Side chains at the interface of a nanobody and a HicB-like protein

The starting design is a 116-residue nanobody that rests its CDR2 and CDR3 loops against a patch made mostly of strands and loops on its target, a protein containing a HicB-like antitoxin domain.

The target sequence is: MKKDYYVYPAILEKSSDGYGIYFPDLPGCISFADTQEDALKEGREALGLHLSGIEEDNDSIPNPTPIEHIKLEQGEYAILIDVWMPPLRRKDTTVYKRKNVTLPSWLEEYASKQDVNFSEILAKALKQHLGLKDKKNTP

The starting nanobody is: QLQLVESGGGLVQAGGSMRLSCAASGTLEIASMGWHRQAPGKQRELVAKILGRFTRYDDSVKGRFTISRDNTKNTVYLQMNSLKVEDTAVYYCAALAWGDPINTYWGQGTQVTVSS

Predicted complex (target, then binder):
Amino acid sequence: MKKDYYVYPAILEKSSDGYGIYFPDLPGCISFADTQEDALKEGREALGLHLSGIEEDNDSIPNPTPIEHIKLEQGEYAILIDVWMPPLRRKDTTVYKRKNVTLPSWLEEYASKQDVNFSEILAKALKQHLGLKDKKNTP
Amino acid sequence: QLQLVESGGGLVQAGGSMRLSCAASGTLEIASMGWHRQAPGKQRELVAKILGRFTRYDDSVKGRFTISRDNTKNTVYLQMNSLKVEDTAVYYCAALAWGDPINTYWGQGTQVTVSS
């Protein structure tokens, strides 16, 4: 059964070259960044991509270790990072589904006069409401 | 299980150099490896750690010691230059494995003695 929401412990450490963040329960799930803020952002992205890859392979997802049980060395800090999975599961090819909606007649009339694309505006508004962002062109 | 075997320790004159090696074997995939040391009457302390390309050093060895890792051999090295009498200790290899975050794996230790 796929979950939409996961929380995993991560280990954050600082060196002269920046920050390392990795998820000890998830082999190979590691990221590096110049600042704490970027380490969190990159770590969350790495977490989501790693979990998405496990799901696509139909492998079992490792259980998260309780944060209080994580062994820490000098200079390390344990943090919890969460991820919401649905945006990461979407393929590049979009399948459109029809939805019937009802609008106030005055609003529909104004929108039609402006030659509005209702589907495009609705999709954009839903993305904004759900906190979804368009994929950035990054490696 | 993960087993760690250190080599390379011994006696060296102050100002000299020495390289320690630690080979890991077993079924676990290694996340990080590092070196700790324990001088007589003192607590074991971190010397250097490597995680991927990321390295950390204790301030007392920064600039003199270099940690490196050969992933194809699951082996970590500690190149120790400009050795001081204060570096005399038993040096322990340590590793953390992916999927086993509640355990640290340790070698048996190798003695490094720096003579004046």

Residues are numbered sequentially along each chain, with no antibody scheme. In CDR2, Lys49 and Arg56 pair with target glutamates, while Leu51 and Phe54 lie against the target's strands. In CDR3, Trp98 covers the target stretch from Tyr22 to Gly28, Gly99 and Pro101 make backbone hydrogen bonds, and Ile102 meets target His69. The structures and the changes in binding all come from computation, and none has been checked by measurement. Each mutant is compared with its parent, the best design so far.

What does Arg56His do in CDR2? Predicted affinity decreases. The arginine forms a salt bridge with target Glu13, hydrogen-bonds to the backbone of target Gln74 and touches the adjacent Gly75. Histidine is shorter and mostly neutral, so it probably cannot span those partners, though the mutant has no reliable bound structure to confirm this.

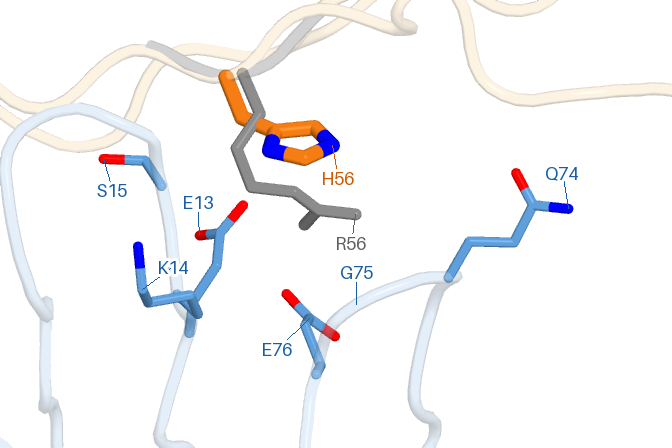
Arg56His, with the old side chain gray, the new one orange and target residues including Glu13 and Gln74 blue. The close-ups each come from a single predicted structure, whose polar contacts are dashed; the text goes by what most predictions agree on, which may be fewer bonds.

How does Glu29Leu + Arg56Ala fare? The pair is expected to hurt. Glu29, in CDR1, only grazes target Pro27, whereas alanine at 56 has neither the charge nor the reach for arginine's interactions. That makes position 56 the likelier cause, but the mutations are not separated and the mutant's placement is uncertain.

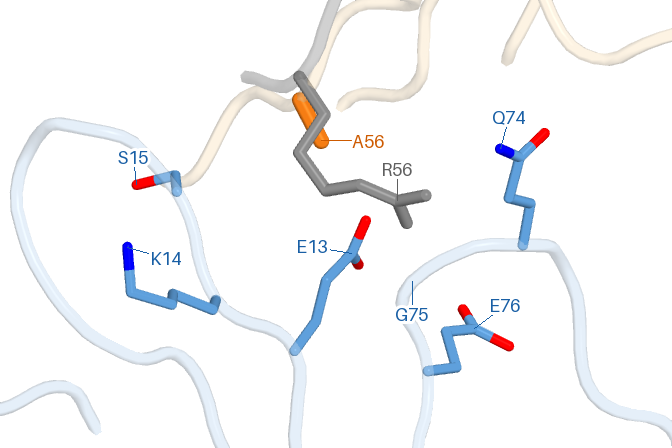
Arg56Ala beside target Glu13, Gln74 and Gly75.

What about Leu51Phe + Arg56Asn, both in CDR2? Predicted affinity falls. Leu51 nestles against target Tyr22 and Ile30, where a rigid ring may fit less easily, and neutral asparagine cannot form the salt bridge to target Glu13. There is no dependable model of this complex, and either mutation could be responsible.

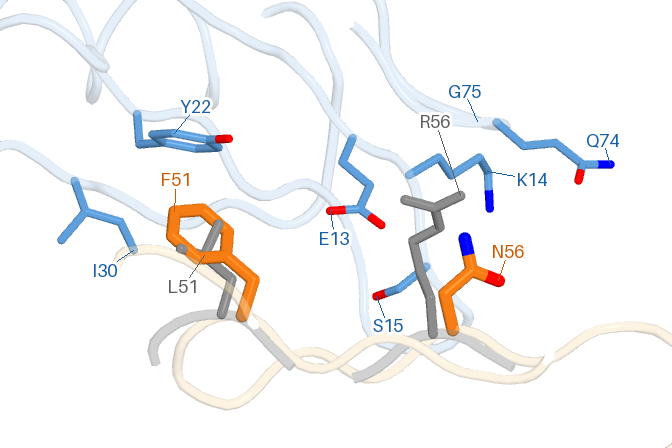
Leu51Phe + Arg56Asn with target Glu13, Tyr22, Ile30 and Gln74.

What happens with Leu51Tyr alone? It is expected to hurt binding. A compact hydrophobic side chain against target Tyr22 and Ile30 becomes a longer, flat one with a polar tip. Crowding or a poorly satisfied hydroxyl could explain the result, although the mutant cannot be positioned with confidence.

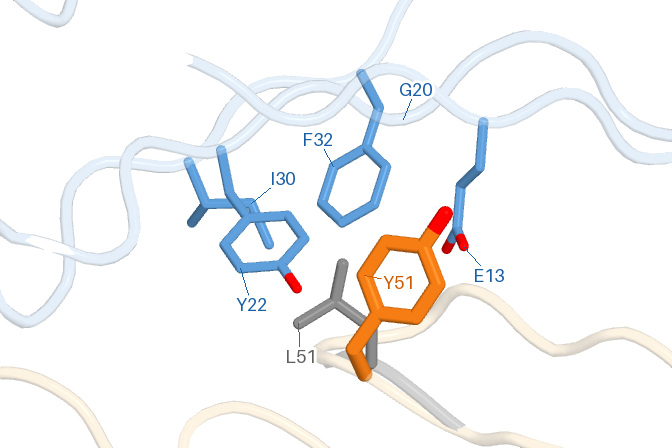
Leu51Tyr laid onto the parent's pose, near target Tyr22, Ile30 and Phe32.

Does Phe54Tyr change anything? Yes, predicted affinity decreases. This CDR2 phenylalanine lies across target Glu13 to Ser15, Gly18 to Gly20, and Phe32. Tyrosine adds only a hydroxyl, but a ring this close to the target may have no room for one. That remains an inference, since no clear binding mode emerges.

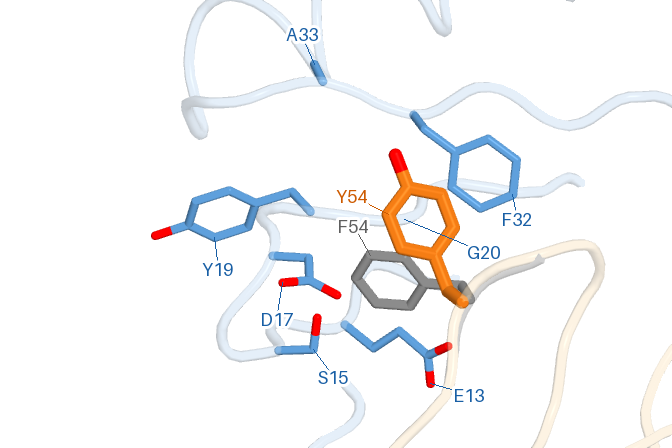
Phe54Tyr superimposed on the parent's pose, with target Ser15, Gly20 and Phe32.

In CDR3, what is the effect of Trp98Thr? The mutation is expected to hurt. Tryptophan's broad double ring contacts target Tyr22, Phe23, Pro24, Leu26, Pro27 and Gly28. Threonine is probably too small to cover that surface, and where the mutant would sit is unclear.

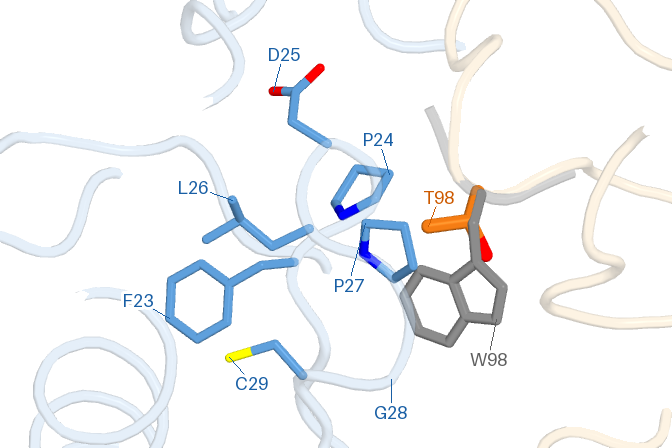
Trp98Thr laid onto the parent's pose, beside target Phe23, Pro24 and Pro27.

Where does Phe54Leu + Leu96Arg lead? Predicted affinity increases greatly, and this mutant becomes the parent. Leu96, in CDR3, hardly reaches target Tyr22. Arginine there forms salt bridges with target Glu73 and Glu76, lies against target Lys71 and hydrogen-bonds to its backbone. Leu54 covers less than phenylalanine did, touching target Ser15, Asp17 and Phe32. Elsewhere, Trp98 picks up target Cys29, and the nanobody's Thr104 hydrogen-bonds to target Glu73. Placing a long, positive side chain beside two carboxylates looks valuable, but this mutant alone cannot divide the credit.

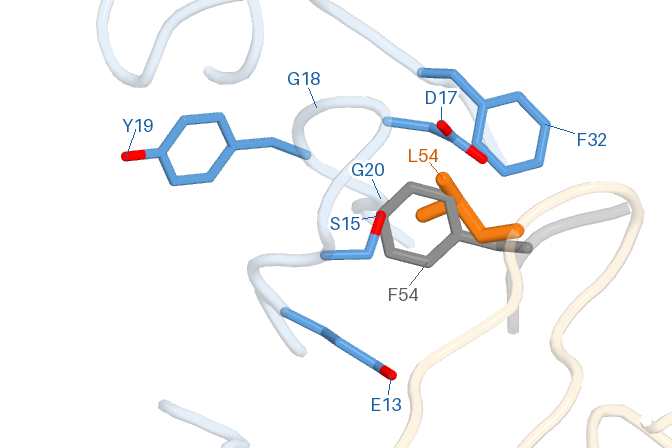
Phe54Leu among target Ser15, Asp17 and Phe32.

How does this parent respond to Pro101Met? Predicted affinity drops sharply. The CDR3 proline tucks against target Pro24, Thr65 and Ile70. Methionine keeps the backbone hydrogen bond to target Lys71, but of those packing partners it retains only Pro24. Thr104 also loses its bond to target Glu73. Proline's compact ring may both fit this hollow and restrain the loop in a way that flexible methionine cannot.

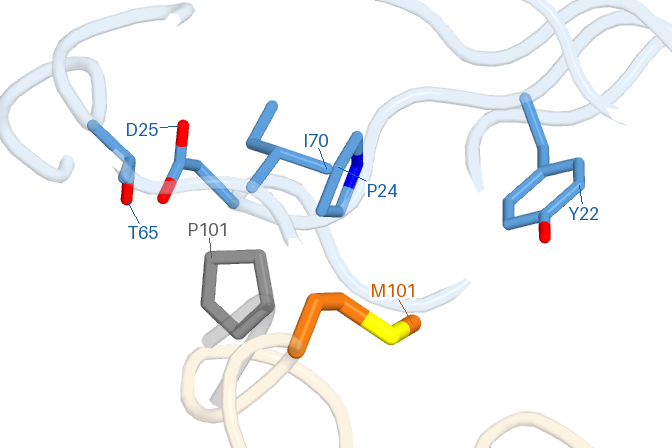
Pro101Met with target Pro24, Thr65 and Ile70.

And Ile102Ala, one residue along? Predicted affinity is about the same, and the parent stays. Isoleucine leans on His69 in a target helix, while alanine merely skims that histidine and target Lys71. The lost packing apparently contributes little. Trp98's contact with target Cys29 disappears too, suggesting that it is also dispensable.

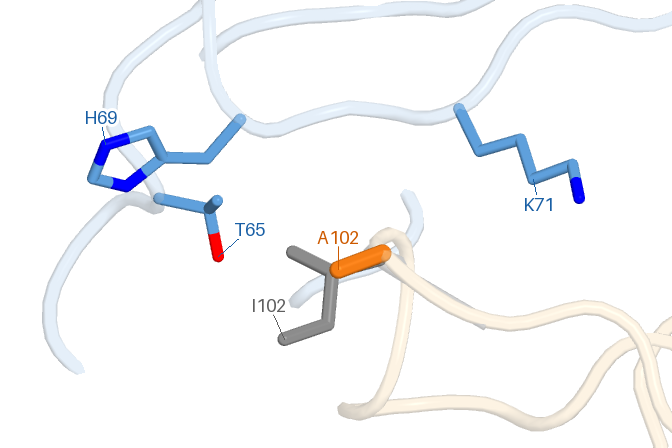
Ile102Ala next to target His69 and Lys71.

What comes of Gly52Arg + Ile102Leu? Together they are expected to hurt. Gly52, in CDR2, scarcely meets target Phe32, and its replacement reaches target Ile30. Leucine preserves the contact with target His69. These local contacts do not explain the decline. Removing glycine's backbone freedom may strain CDR2, and Thr104's hydrogen bond is lost, but neither mutation can be singled out.

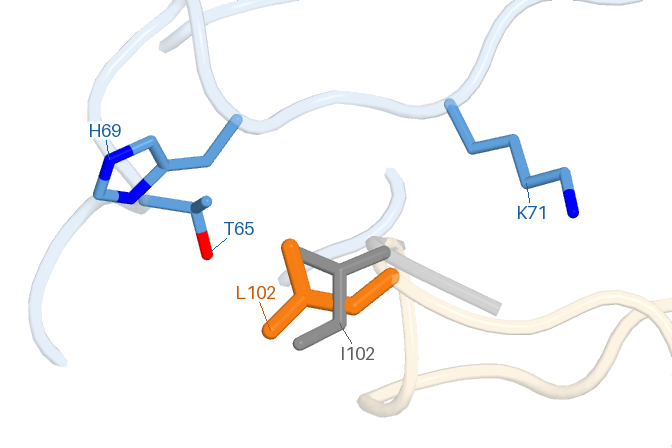
Ile102Leu with target Thr65, His69 and Lys71.

Does the isomer swap Leu54Ile matter? It does, as predicted affinity decreases. Isoleucine still touches target Phe32 but gives up leucine's contacts with target Ser15 and Asp17. The two side chains are the same size, so shape is the likely issue: isoleucine branches beside the backbone, whereas leucine carries its bulk farther out.

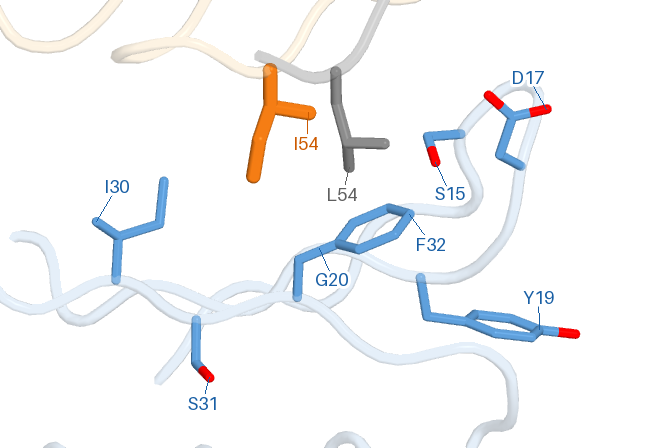
Leu54Ile near target Ser15, Asp17 and Phe32.

What does Leu51Trp + Pro101Val bring? Lower predicted affinity. Tryptophan keeps target Tyr22 but trades target Ile30 for Glu13 and Ser15, and the nanobody's Thr55 gains hydrogen bonds to target Ser16. Valine reproduces proline's contacts, although neighboring Ile102 leaves target His69. The large ring may shift the interface, or CDR3 may miss proline's rigidity. Either way, new hydrogen bonds do not guarantee a better design.

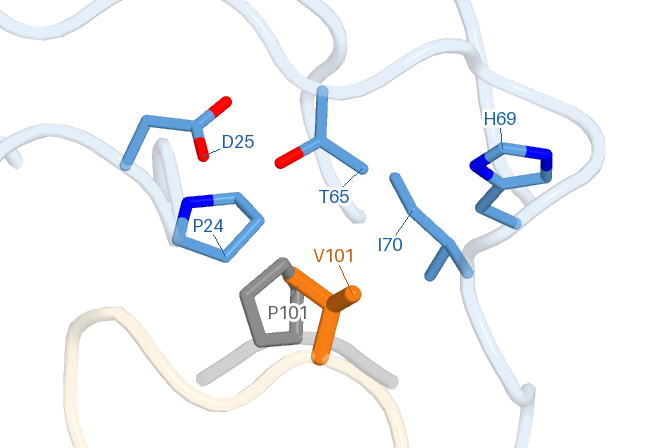
Pro101Val beside target Pro24, Thr65 and Ile70.

What follows from Arg96Glu in CDR3? This is expected to hurt a great deal. Where arginine forms salt bridges with target Glu73 and Glu76, glutamate brings a negative charge close to both. Lys49 also loses its bridge to target Glu73, and a new hydrogen bond from the nanobody's His36 to that glutamate evidently cannot compensate. Attraction has probably turned into repulsion.

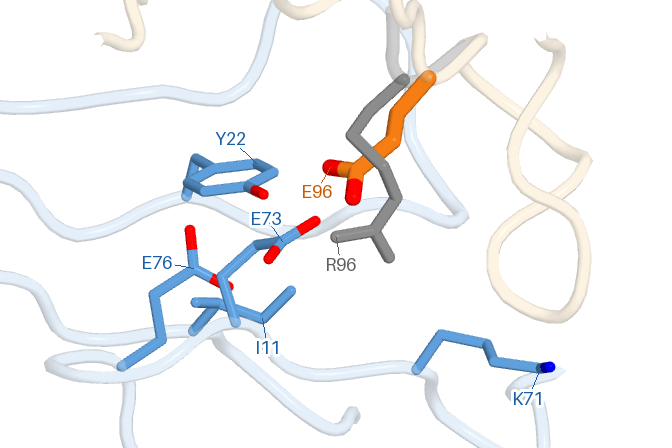
Arg96Glu with target Lys71, Glu73 and Glu76.

How does Trp98Ile turn out? Predicted affinity falls steeply, and the mutant has no trustworthy position on the target. The parent's tryptophan spreads over much of the target segment from Tyr22 to Cys29. Isoleucine is hydrophobic but, like threonine, much smaller and branched. The two results suggest that this surface needs a broad, flat side chain.

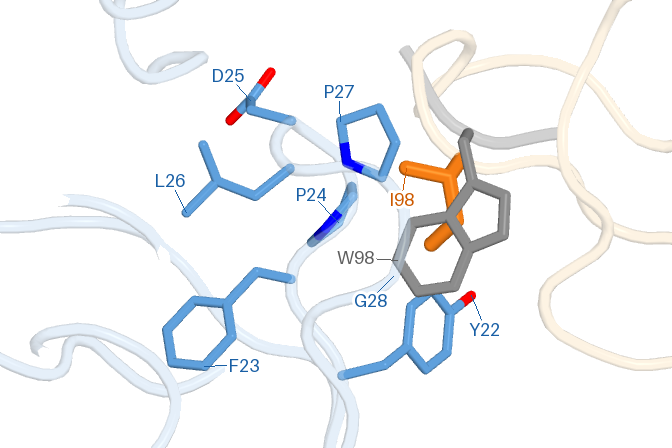
Trp98Ile beside target Tyr22, Pro24 and Pro27.

How about Arg96Ser + Asn103Ser in the same loop? Predicted affinity goes down. Ser96 only brushes target Tyr22, so the salt bridges and the bond to the backbone of target Lys71 vanish. Position 103 makes marginal contact with Lys71 both before and after. Losing arginine is the more plausible cause, and the milder penalty than with glutamate fits an electrostatic explanation.

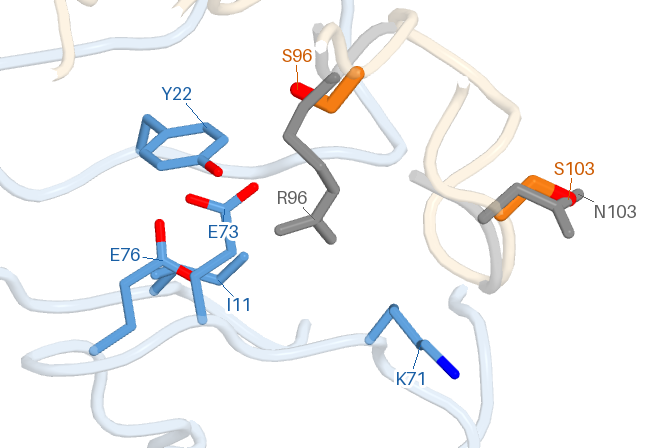
Arg96Ser + Asn103Ser with target Tyr22, Lys71, Glu73 and Glu76.

Over in CDR1, what does Ala31Val do? It is expected to help, and this mutant is the new parent. Alanine hardly reaches target Tyr22, while valine's extra methyl groups rest against it, probably filling a small gap. In CDR2, Leu54 also gains contact with target Gly18 and Tyr19, and Thr55 hydrogen-bonds to target Asp17, although Arg96 stops packing against target Lys71.

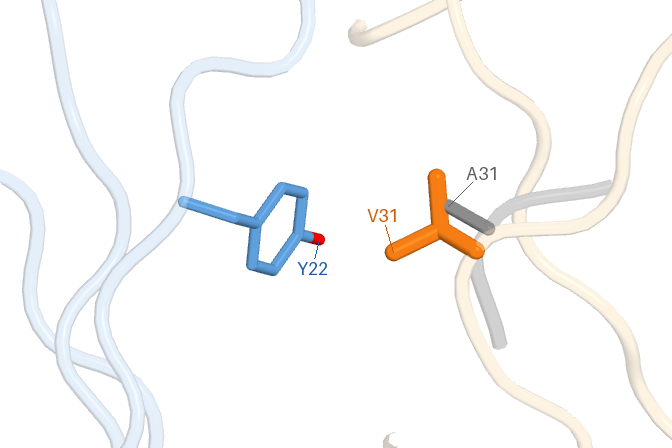
Ala31Val next to target Tyr22.

Does Thr55Arg make a difference? Predicted affinity is essentially unchanged, so threonine stays. This CDR2 position exchanges its hydrogen bond to target Asp17 for one from its own backbone to target Ser15. Arginine forms no salt bridge here, which may be why the added charge brings no benefit.

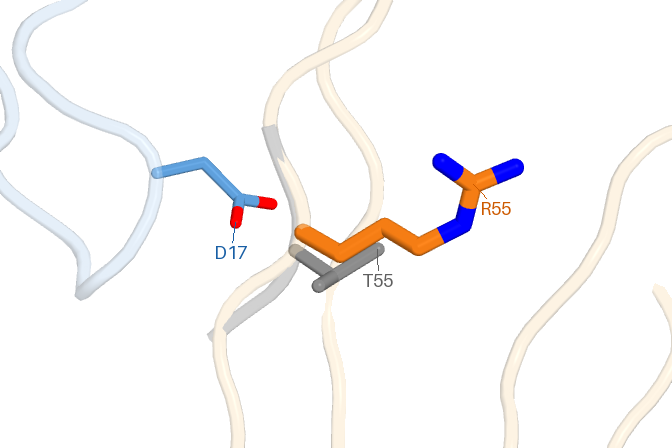
Thr55Arg near target Asp17.

What is the effect of Lys49Asn in CDR2? Predicted affinity increases, and the mutation is kept. Lysine forms salt bridges with target Glu13, Glu73 and Glu76, whereas asparagine only grazes Glu13. Arg96 also loses its bridge to target Glu73, and Thr55 its bond to target Asp17. In return, framework residue Leu46 meets target Gln74, and Leu51 adds target Glu13 and Phe32. The contacts do not readily explain the gain. Perhaps the shorter side chain lets the surfaces settle closer, or lysine costs more to strip of water than its salt bridges repay.

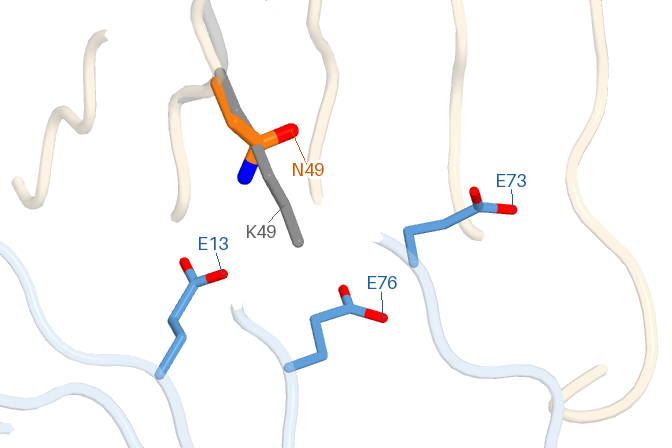
Lys49Asn with target Glu13, Glu73 and Glu76.

The best design overall carries Ala31Val + Lys49Asn + Phe54Leu + Leu96Arg. Its predicted affinity is far above that of the starting nanobody, and its interface is modelled with confidence.

Its sequence is: QLQLVESGGGLVQAGGSMRLSCAASGTLEIVSMGWHRQAPGKQRELVANILGRLTRYDDSVKGRFTISRDNTKNTVYLQMNSLKVEDTAVYYCAARAWGDPINTYWGQGTQVTVSS

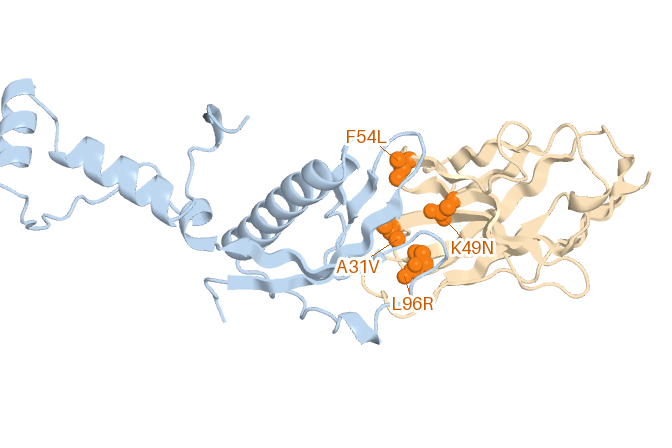
The whole final complex, with the target pale blue, the nanobody pale orange and the side chains that differ from the start as orange spheres.

The predictions favor a binder that holds this target mainly through CDR2 and CDR3. In CDR3, they favor a long, positive side chain at 96 facing target Glu73 and Glu76, a broad tryptophan at 98 over the target segment beginning at Tyr22, and a compact proline at 101, while 102 tolerates alanine. In CDR2, they favor leucines at 51 and 54 and an arginine at 56 that reaches target Glu13, with some latitude at 55. Valine at 31 and a shorter, neutral asparagine at 49 complete the fit.

The changes they disfavor most are a negative charge at 96, a small branched side chain at 98 and methionine at 101. They also argue against tyrosine or isoleucine at 54 and, partly on the evidence of paired mutations, against aromatic rings at 51 and shorter side chains at 56.